Minibinder designs against peptidyl-prolyl cis-trans isomerase C

Target sequence: MAKTAAALHILVKEEKLALDLLEQIKNGADFGKLAKKHSICPSGKRGGDLGEFRQGQMVPAFDKVVFSCPVLEPTGPLHTQFGYHIIKVLYRN

Starting binder sequence: DNAHSMILELIFVGLIERLGLEKHLDELHDLYDEIAEEFDAENLTKEDYKRFEAKAEKAIKEFAKKQ

A model of the two together, with the target as the first chain:
């Protein structure tokens, strides 16, 4: 059965930037503001908000992590052909 | 607001990069929103992703001609 989750997401091209952003978020920086400033994905202008999505609507490398990681803890950076990703799961259903 | 497939967003990001238009991300993200609205089905197929990519590439190229 498909599960659902809501998450915030940042994609950047450089690992150094991704590591810096992750450190800032872990130290209390606003994920949404960093997404608006740095993310190259369309969702960046919405603070990285992917809205609610079903299992299988993520890139396969992320699917297992998103549906098993601790909520509200930033995860990453995860490297794909598109760059370096940071994800923060807000809740799962 | 409709949920967005991360896959659609990554296809679009890949097109922007391949076409060398990274300096226009803000305007191109608005274009993404227009195109993605047509792909608001709950279960997108592989054919839907190919159709999205073709439509997005055409739209991005039209945007570039006006710059």
């Amino acid at each position: 059965m498909a599960k659902t989750a809501a998450a915030l997401h940042i994609l950047v091209k450089e690992e150094k930037l991704a590591l810096d952003l992750l450190e800032q978020i872990k130290n209390g920086a606003d994920f949404g503001k960093l997404a608006k400033k740095h993310s190259i994905c369309p969702s960046g202008k919405r603070g990285g908000d992917l809205g609610e999505f079903r299992q299988g609507q993520m890139v396969p490398a992320f699917d297992k992590v998103v549906f098993s990681c601790p909520v509200l803890e930033p995860t990453g950076p995860l490297h794909t052909q598109f760059g370096y990703h940071i994800i923060k799961v807000l809740y799962r259903n | 607001d409709n949920a967005h497939s991360m896959i659609l967003e990554l296809i679009f990001v890949g097109l922007i990069e391949r076409l060398g238009l990274e300096k226009h991300l803000d305007e191109l993200h608005d274009l993404y929103d227009e195109i993605a609205e047509e792909f608001d089905a709950e279960n997108l197929t592989k054919e839907d992703y190919k159709r999205f990519e073709a439509k997005a590439e055409k739209a991005i190229k039209e945007f570039a001609k006006k710059q």

All structures and changes in binding described here are computational predictions, with no measurement to confirm them.

Design 1. E9R, in helix 1 of the starting binder, is predicted to weaken binding. Binder E9 rests against target P42 and S43, hydrogen bonds to both the backbone and side chain of S43, and forms a salt bridge with target R46. With arginine, the binder cannot be placed reliably. A longer, positive side chain probably suits neither these hydrogen bonds nor the nearby R46. The starting binder remains the template.

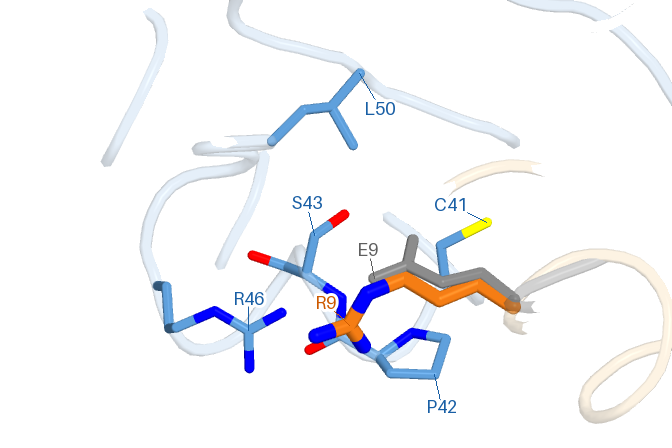
E9R laid onto the template's pose, with the old side chain gray, the new one orange, and target C41, P42, S43, R46 and L50 blue. Dashes in these pictures mark polar contacts in a single prediction; only those that persist from model to model count as bonds in the text.

Design 2. Y32W, in binder helix 2, leaves predicted binding essentially unchanged. Tryptophan lies against target P42 as tyrosine does, in keeping with the tendency of aromatic rings to stack on proline. Elsewhere, binder E9 gains contact with target C41, while binder D33 loses its salt bridge to target R46. The template keeps Y32.

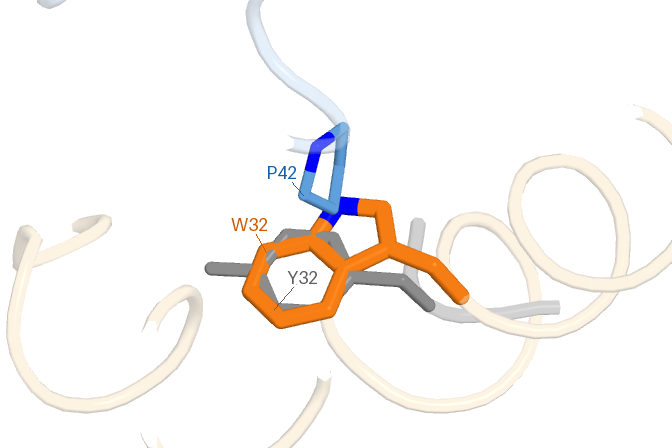
Y32W beside target P42.

Design 3. With H29I in binder helix 2, predicted binding is weaker. Binder H29 hydrogen bonds to the backbone of target I40 and touches target C41, P42 and K45, while its own backbone hydrogen bonds to K45. The isoleucine design has no dependable bound structure. A branched hydrocarbon cannot make a side-chain hydrogen bond and may also fit this surface poorly. H29 stays.

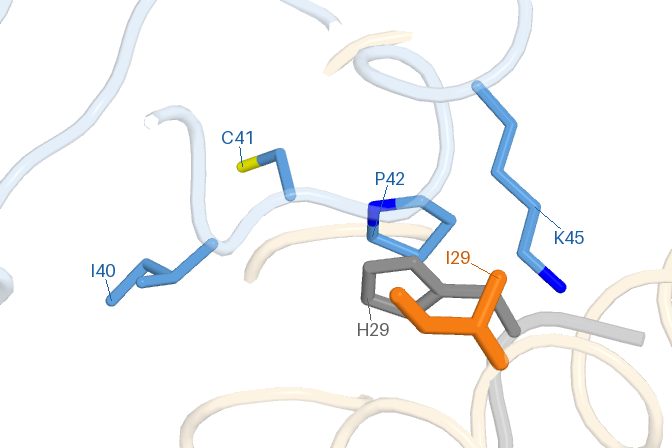
H29I with target I40, C41, P42 and K45.

Design 4. A56L, in binder helix 3, is predicted to strengthen binding greatly. Neither alanine nor leucine makes lasting contact with the target, but helix 1 engages more fully: binder E9 now touches target C41, binder F12 meets target P42, and binder V13 reaches target L11. The effect appears indirect, perhaps because leucine fills out the helical bundle and steadies its binding face. This design becomes the template.

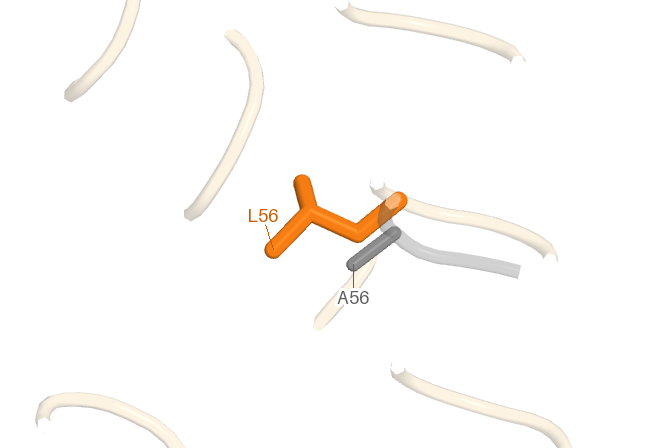
A56L, with no target residue near enough to be drawn.

Design 5. Y32V, in binder helix 2, makes predicted binding much weaker. The tyrosine ring that lies on target P42 is gone, and no reliable binding arrangement emerges. Since tryptophan is tolerated here, the likely requirement is a broad aromatic face that reaches the proline, which the short, branched valine lacks. The mutation is dropped.

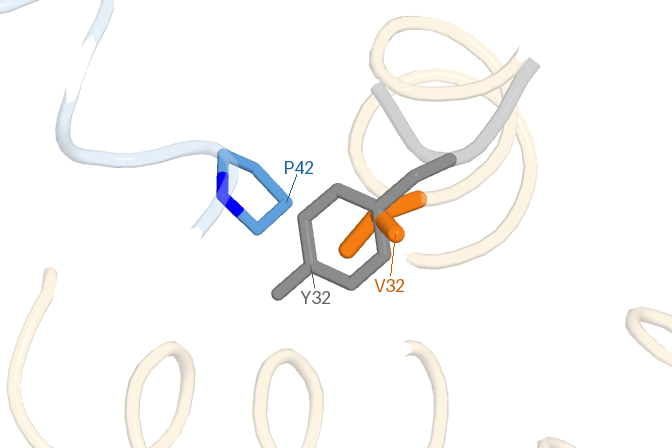
Y32V beside target P42.

Design 6. The design carrying E9L in helix 1 is predicted to bind far worse. In the template, binder E9 touches target C41, P42 and S43, hydrogen bonds to S43 and pairs with target R46. Leucine has no polar group for these bonds, and the binder's placement becomes uncertain. Together with E9R, this suggests that the site depends on the carboxylate, which neither positive charge nor hydrophobic bulk replaces. E9 is retained.

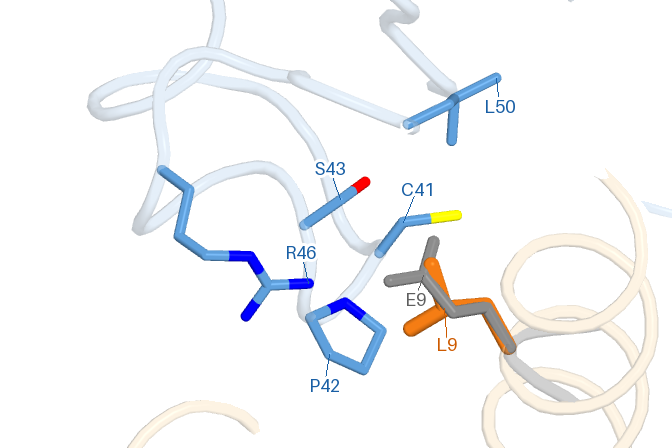
E9L laid onto the template's pose, with target C41, P42, S43, R46 and L50.

Design 7. Predicted binding is about the same after I7V in binder helix 1. Isoleucine only grazes target Q57, and valine does likewise. Trimming a carbon from so peripheral a side chain seems to cost little and offer little, and the template keeps I7.

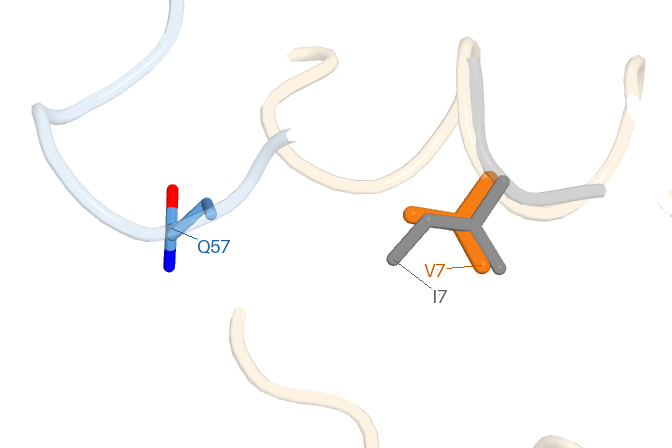
I7V near target Q57.

Design 8. H29Y, in binder helix 2, reduces predicted binding. Like histidine, tyrosine hydrogen bonds to the backbone of target I40 and lies against target C41, P42 and K45. Binder L10 even gains contact with target V59, so the contacts do not explain the decline. The mutation is not carried forward.

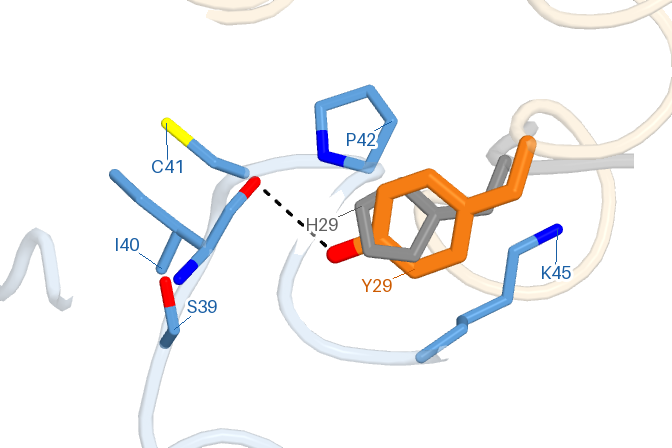
H29Y with target S39, I40, C41, P42 and K45.

Design 9. H29F, at the same binder position, leaves predicted binding roughly level. Phenylalanine gives up the hydrogen bond to the backbone of target I40 but presses against that residue instead, while still touching target C41, P42 and K45. The added packing may offset the lost bond in this template. H29 remains.

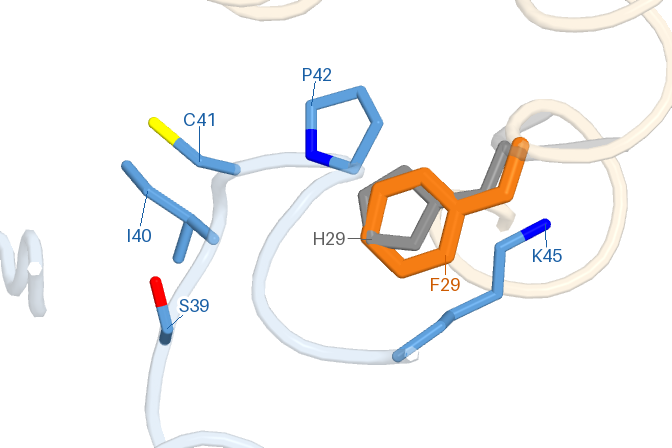
H29F with target S39, I40, C41, P42 and K45.

Design 10. With H4V, in the loop at the binder's N terminus, predicted binding is improved. Histidine has no persistent target contact, whereas valine sits against L50 in a target strand, and their backbones hydrogen bond. Binder E42 also gains a backbone hydrogen bond to target R54. Hydrophobic contact between valine and leucine plausibly holds the loop where the main chains can pair. The template now carries H4V+A56L.

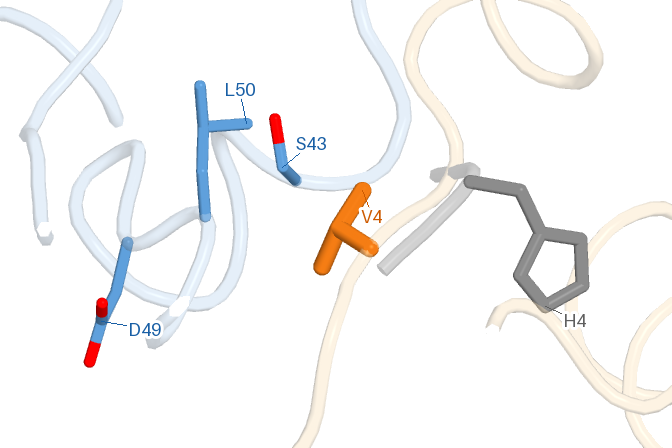
H4V, with the previous binder laid onto the new pose, beside target S43, D49 and L50.

Design 11. H29F, now made in the template containing V4, is predicted to weaken binding. The local exchange matches design 9: the hydrogen bond to the backbone of target I40 gives way to packing, and contacts with target C41, P42 and K45 persist. These contacts do not account for the different outcome, which cautions against assuming that a neutral mutation stays neutral in another template. It is not kept.

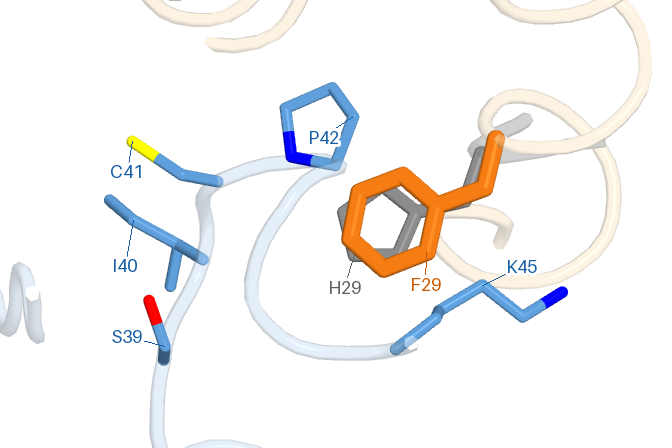
H29F in the V4 template, with target S39, I40, C41, P42 and K45.

Design 12. E17K, in binder helix 1, sharply reduces predicted binding. Binder E17 forms a salt bridge with target K13, while the lysine instead hydrogen bonds to the backbone of target Q81. Binder E22 takes over the pairing with K13 and binder E9 gains a salt bridge to target R46, but binder E42 loses its backbone bond to target R54. The new interactions apparently cannot make up for replacing an attraction to K13 with a like charge. E17 stays.

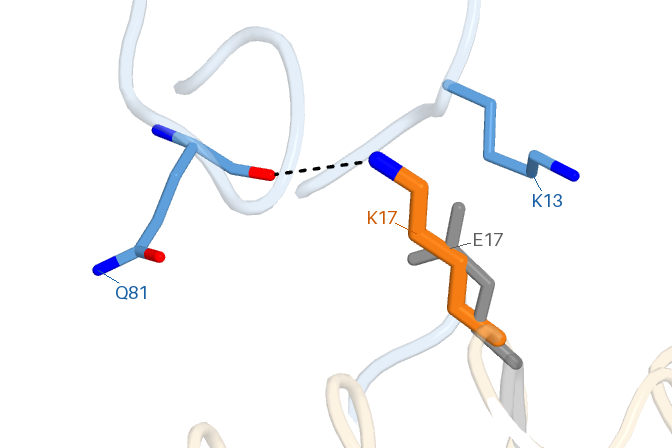
E17K with target K13 and Q81.

Design 13. The design with I7Y in helix 1 is predicted to bind worse. Isoleucine just brushes target V59 in this template, and tyrosine finds no lasting partner. Binder V4 loses both its packing and its backbone bond with target L50, and binder E42 loses its backbone bond to target R54, although binder E9 gains the salt bridge to target R46. Since the smaller valine is tolerated in design 7, the bulky ring may be unsettling the neighbouring loop. I7 is retained.

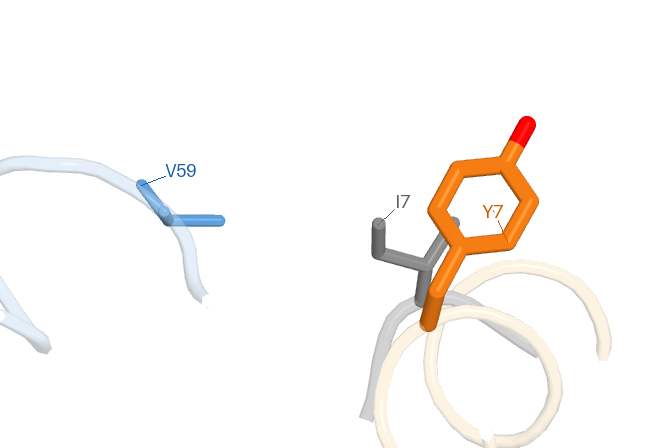
I7Y near target V59.

Design 14. Predicted binding is stronger with H29K in binder helix 2. Histidine's hydrogen bond to the backbone of target I40 is replaced by bonds to the backbones of target S39 and C41, and the lysine lies along target I40, C41, P42 and K45. Its flexible chain probably preserves the packing while bringing an amino group to carbonyls in this target loop, a combination the rings and isoleucine do not match. Binder V4 also gains contact with target S43, while binder E42 loses its backbone bond to target R54. The template becomes H4V+H29K+A56L.

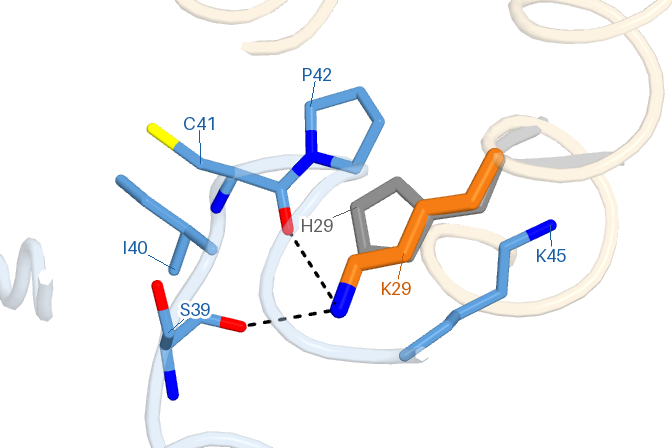
H29K with target S39, I40, C41, P42 and K45.

Design 15. V13I, in binder helix 1, is predicted to weaken binding severely. Valine fits against target L11, I40 and C41, but isoleucine retains only I40. Binder K29 also loses its hydrogen bond to target S39 and its packing against I40, and binder V4 leaves target S43. The site seems so snug that a single added carbon disturbs the surrounding contacts. V13 stays.

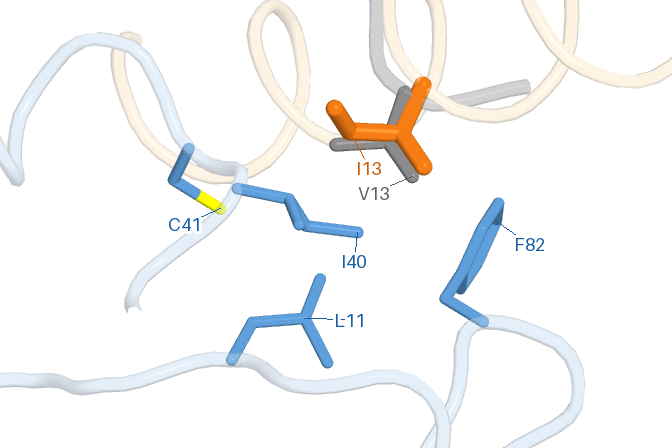
V13I with target L11, I40, C41 and F82.

Design 16. K66Q, near the end of binder helix 3, has no appreciable effect on predicted binding. Neither residue holds a contact with the target, so the charge here probably matters little. Binder V4 loses contact with target S43 at no evident cost. The template keeps K66.

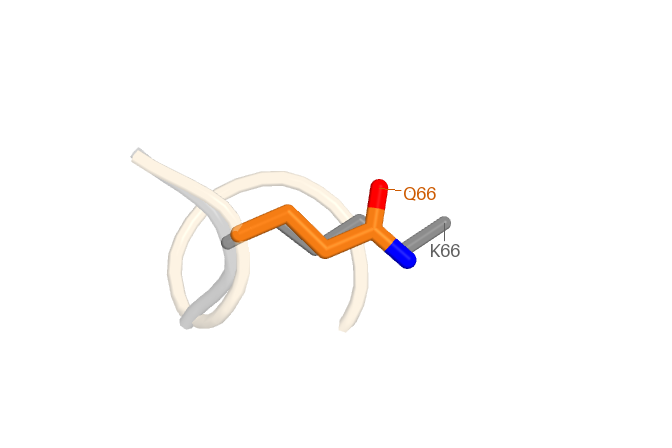
K66Q, with no target residue near enough to be drawn.

Design 17. V4H restores the original residue in the binder's N-terminal loop, and predicted binding is much weaker. Valine's contacts with target S43 and L50 disappear along with the backbone bond to L50, and histidine merely skims target Q57. Binder E9 gains the salt bridge to target R46, which evidently does not compensate. The reversal agrees with design 10 and supports the reading of V4 as an anchor. V4 is kept.

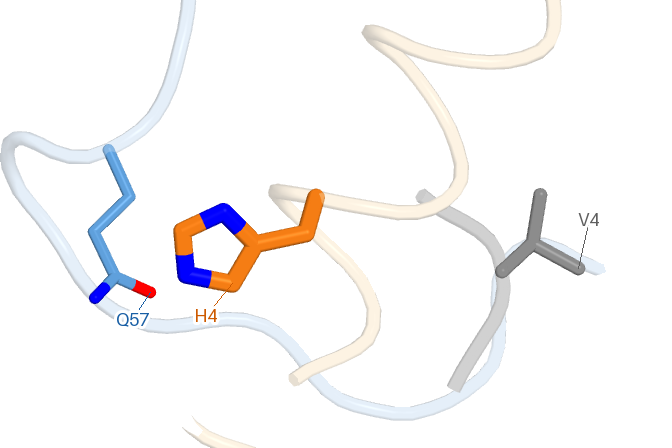
V4H, with the previous binder laid onto the new pose, near target Q57.

The best overall is design 14, H4V+H29K+A56L. It is predicted to bind far better than the starting binder, and its interface is modelled with confidence.

Final binder sequence: DNAVSMILELIFVGLIERLGLEKHLDELKDLYDEIAEEFDAENLTKEDYKRFEAKLEKAIKEFAKKQ

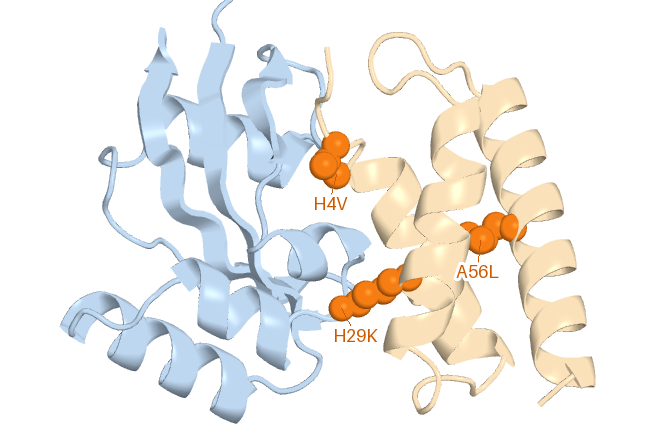
The whole final complex, with the target pale blue, the binder pale orange, and the side chains that differ from the start as orange spheres.

The predictions favor a binder that grips the target's loop and helix from S39 to R46. On the binder, this calls for glutamate at position 9 to hydrogen bond with target S43, valine at 13 against target L11, I40 and C41, lysine at 29 to reach the backbone of target S39 and C41, and an aromatic ring at 32 on target P42. Beyond this patch, they favor valine at 4 beside target L50, glutamate at 17 opposite target K13, and leucine at 56, away from the interface. The final model also sets binder M6 against target H9, M58 and F62, and pairs binder D30 with target K45 and binder D33 with K45 and R46, though no mutation tests these positions.

The predictions disfavor reversing the charge at binder position 9 or 17, leucine at 9, valine at 32, histidine at 4, and extra bulk at 7 or 13. At 29, isoleucine, tyrosine and phenylalanine offer nothing over histidine and can weaken predicted binding. An added salt bridge is no guarantee either, since the one between binder E9 and target R46 appears in several designs predicted to bind worse and is absent from the final model.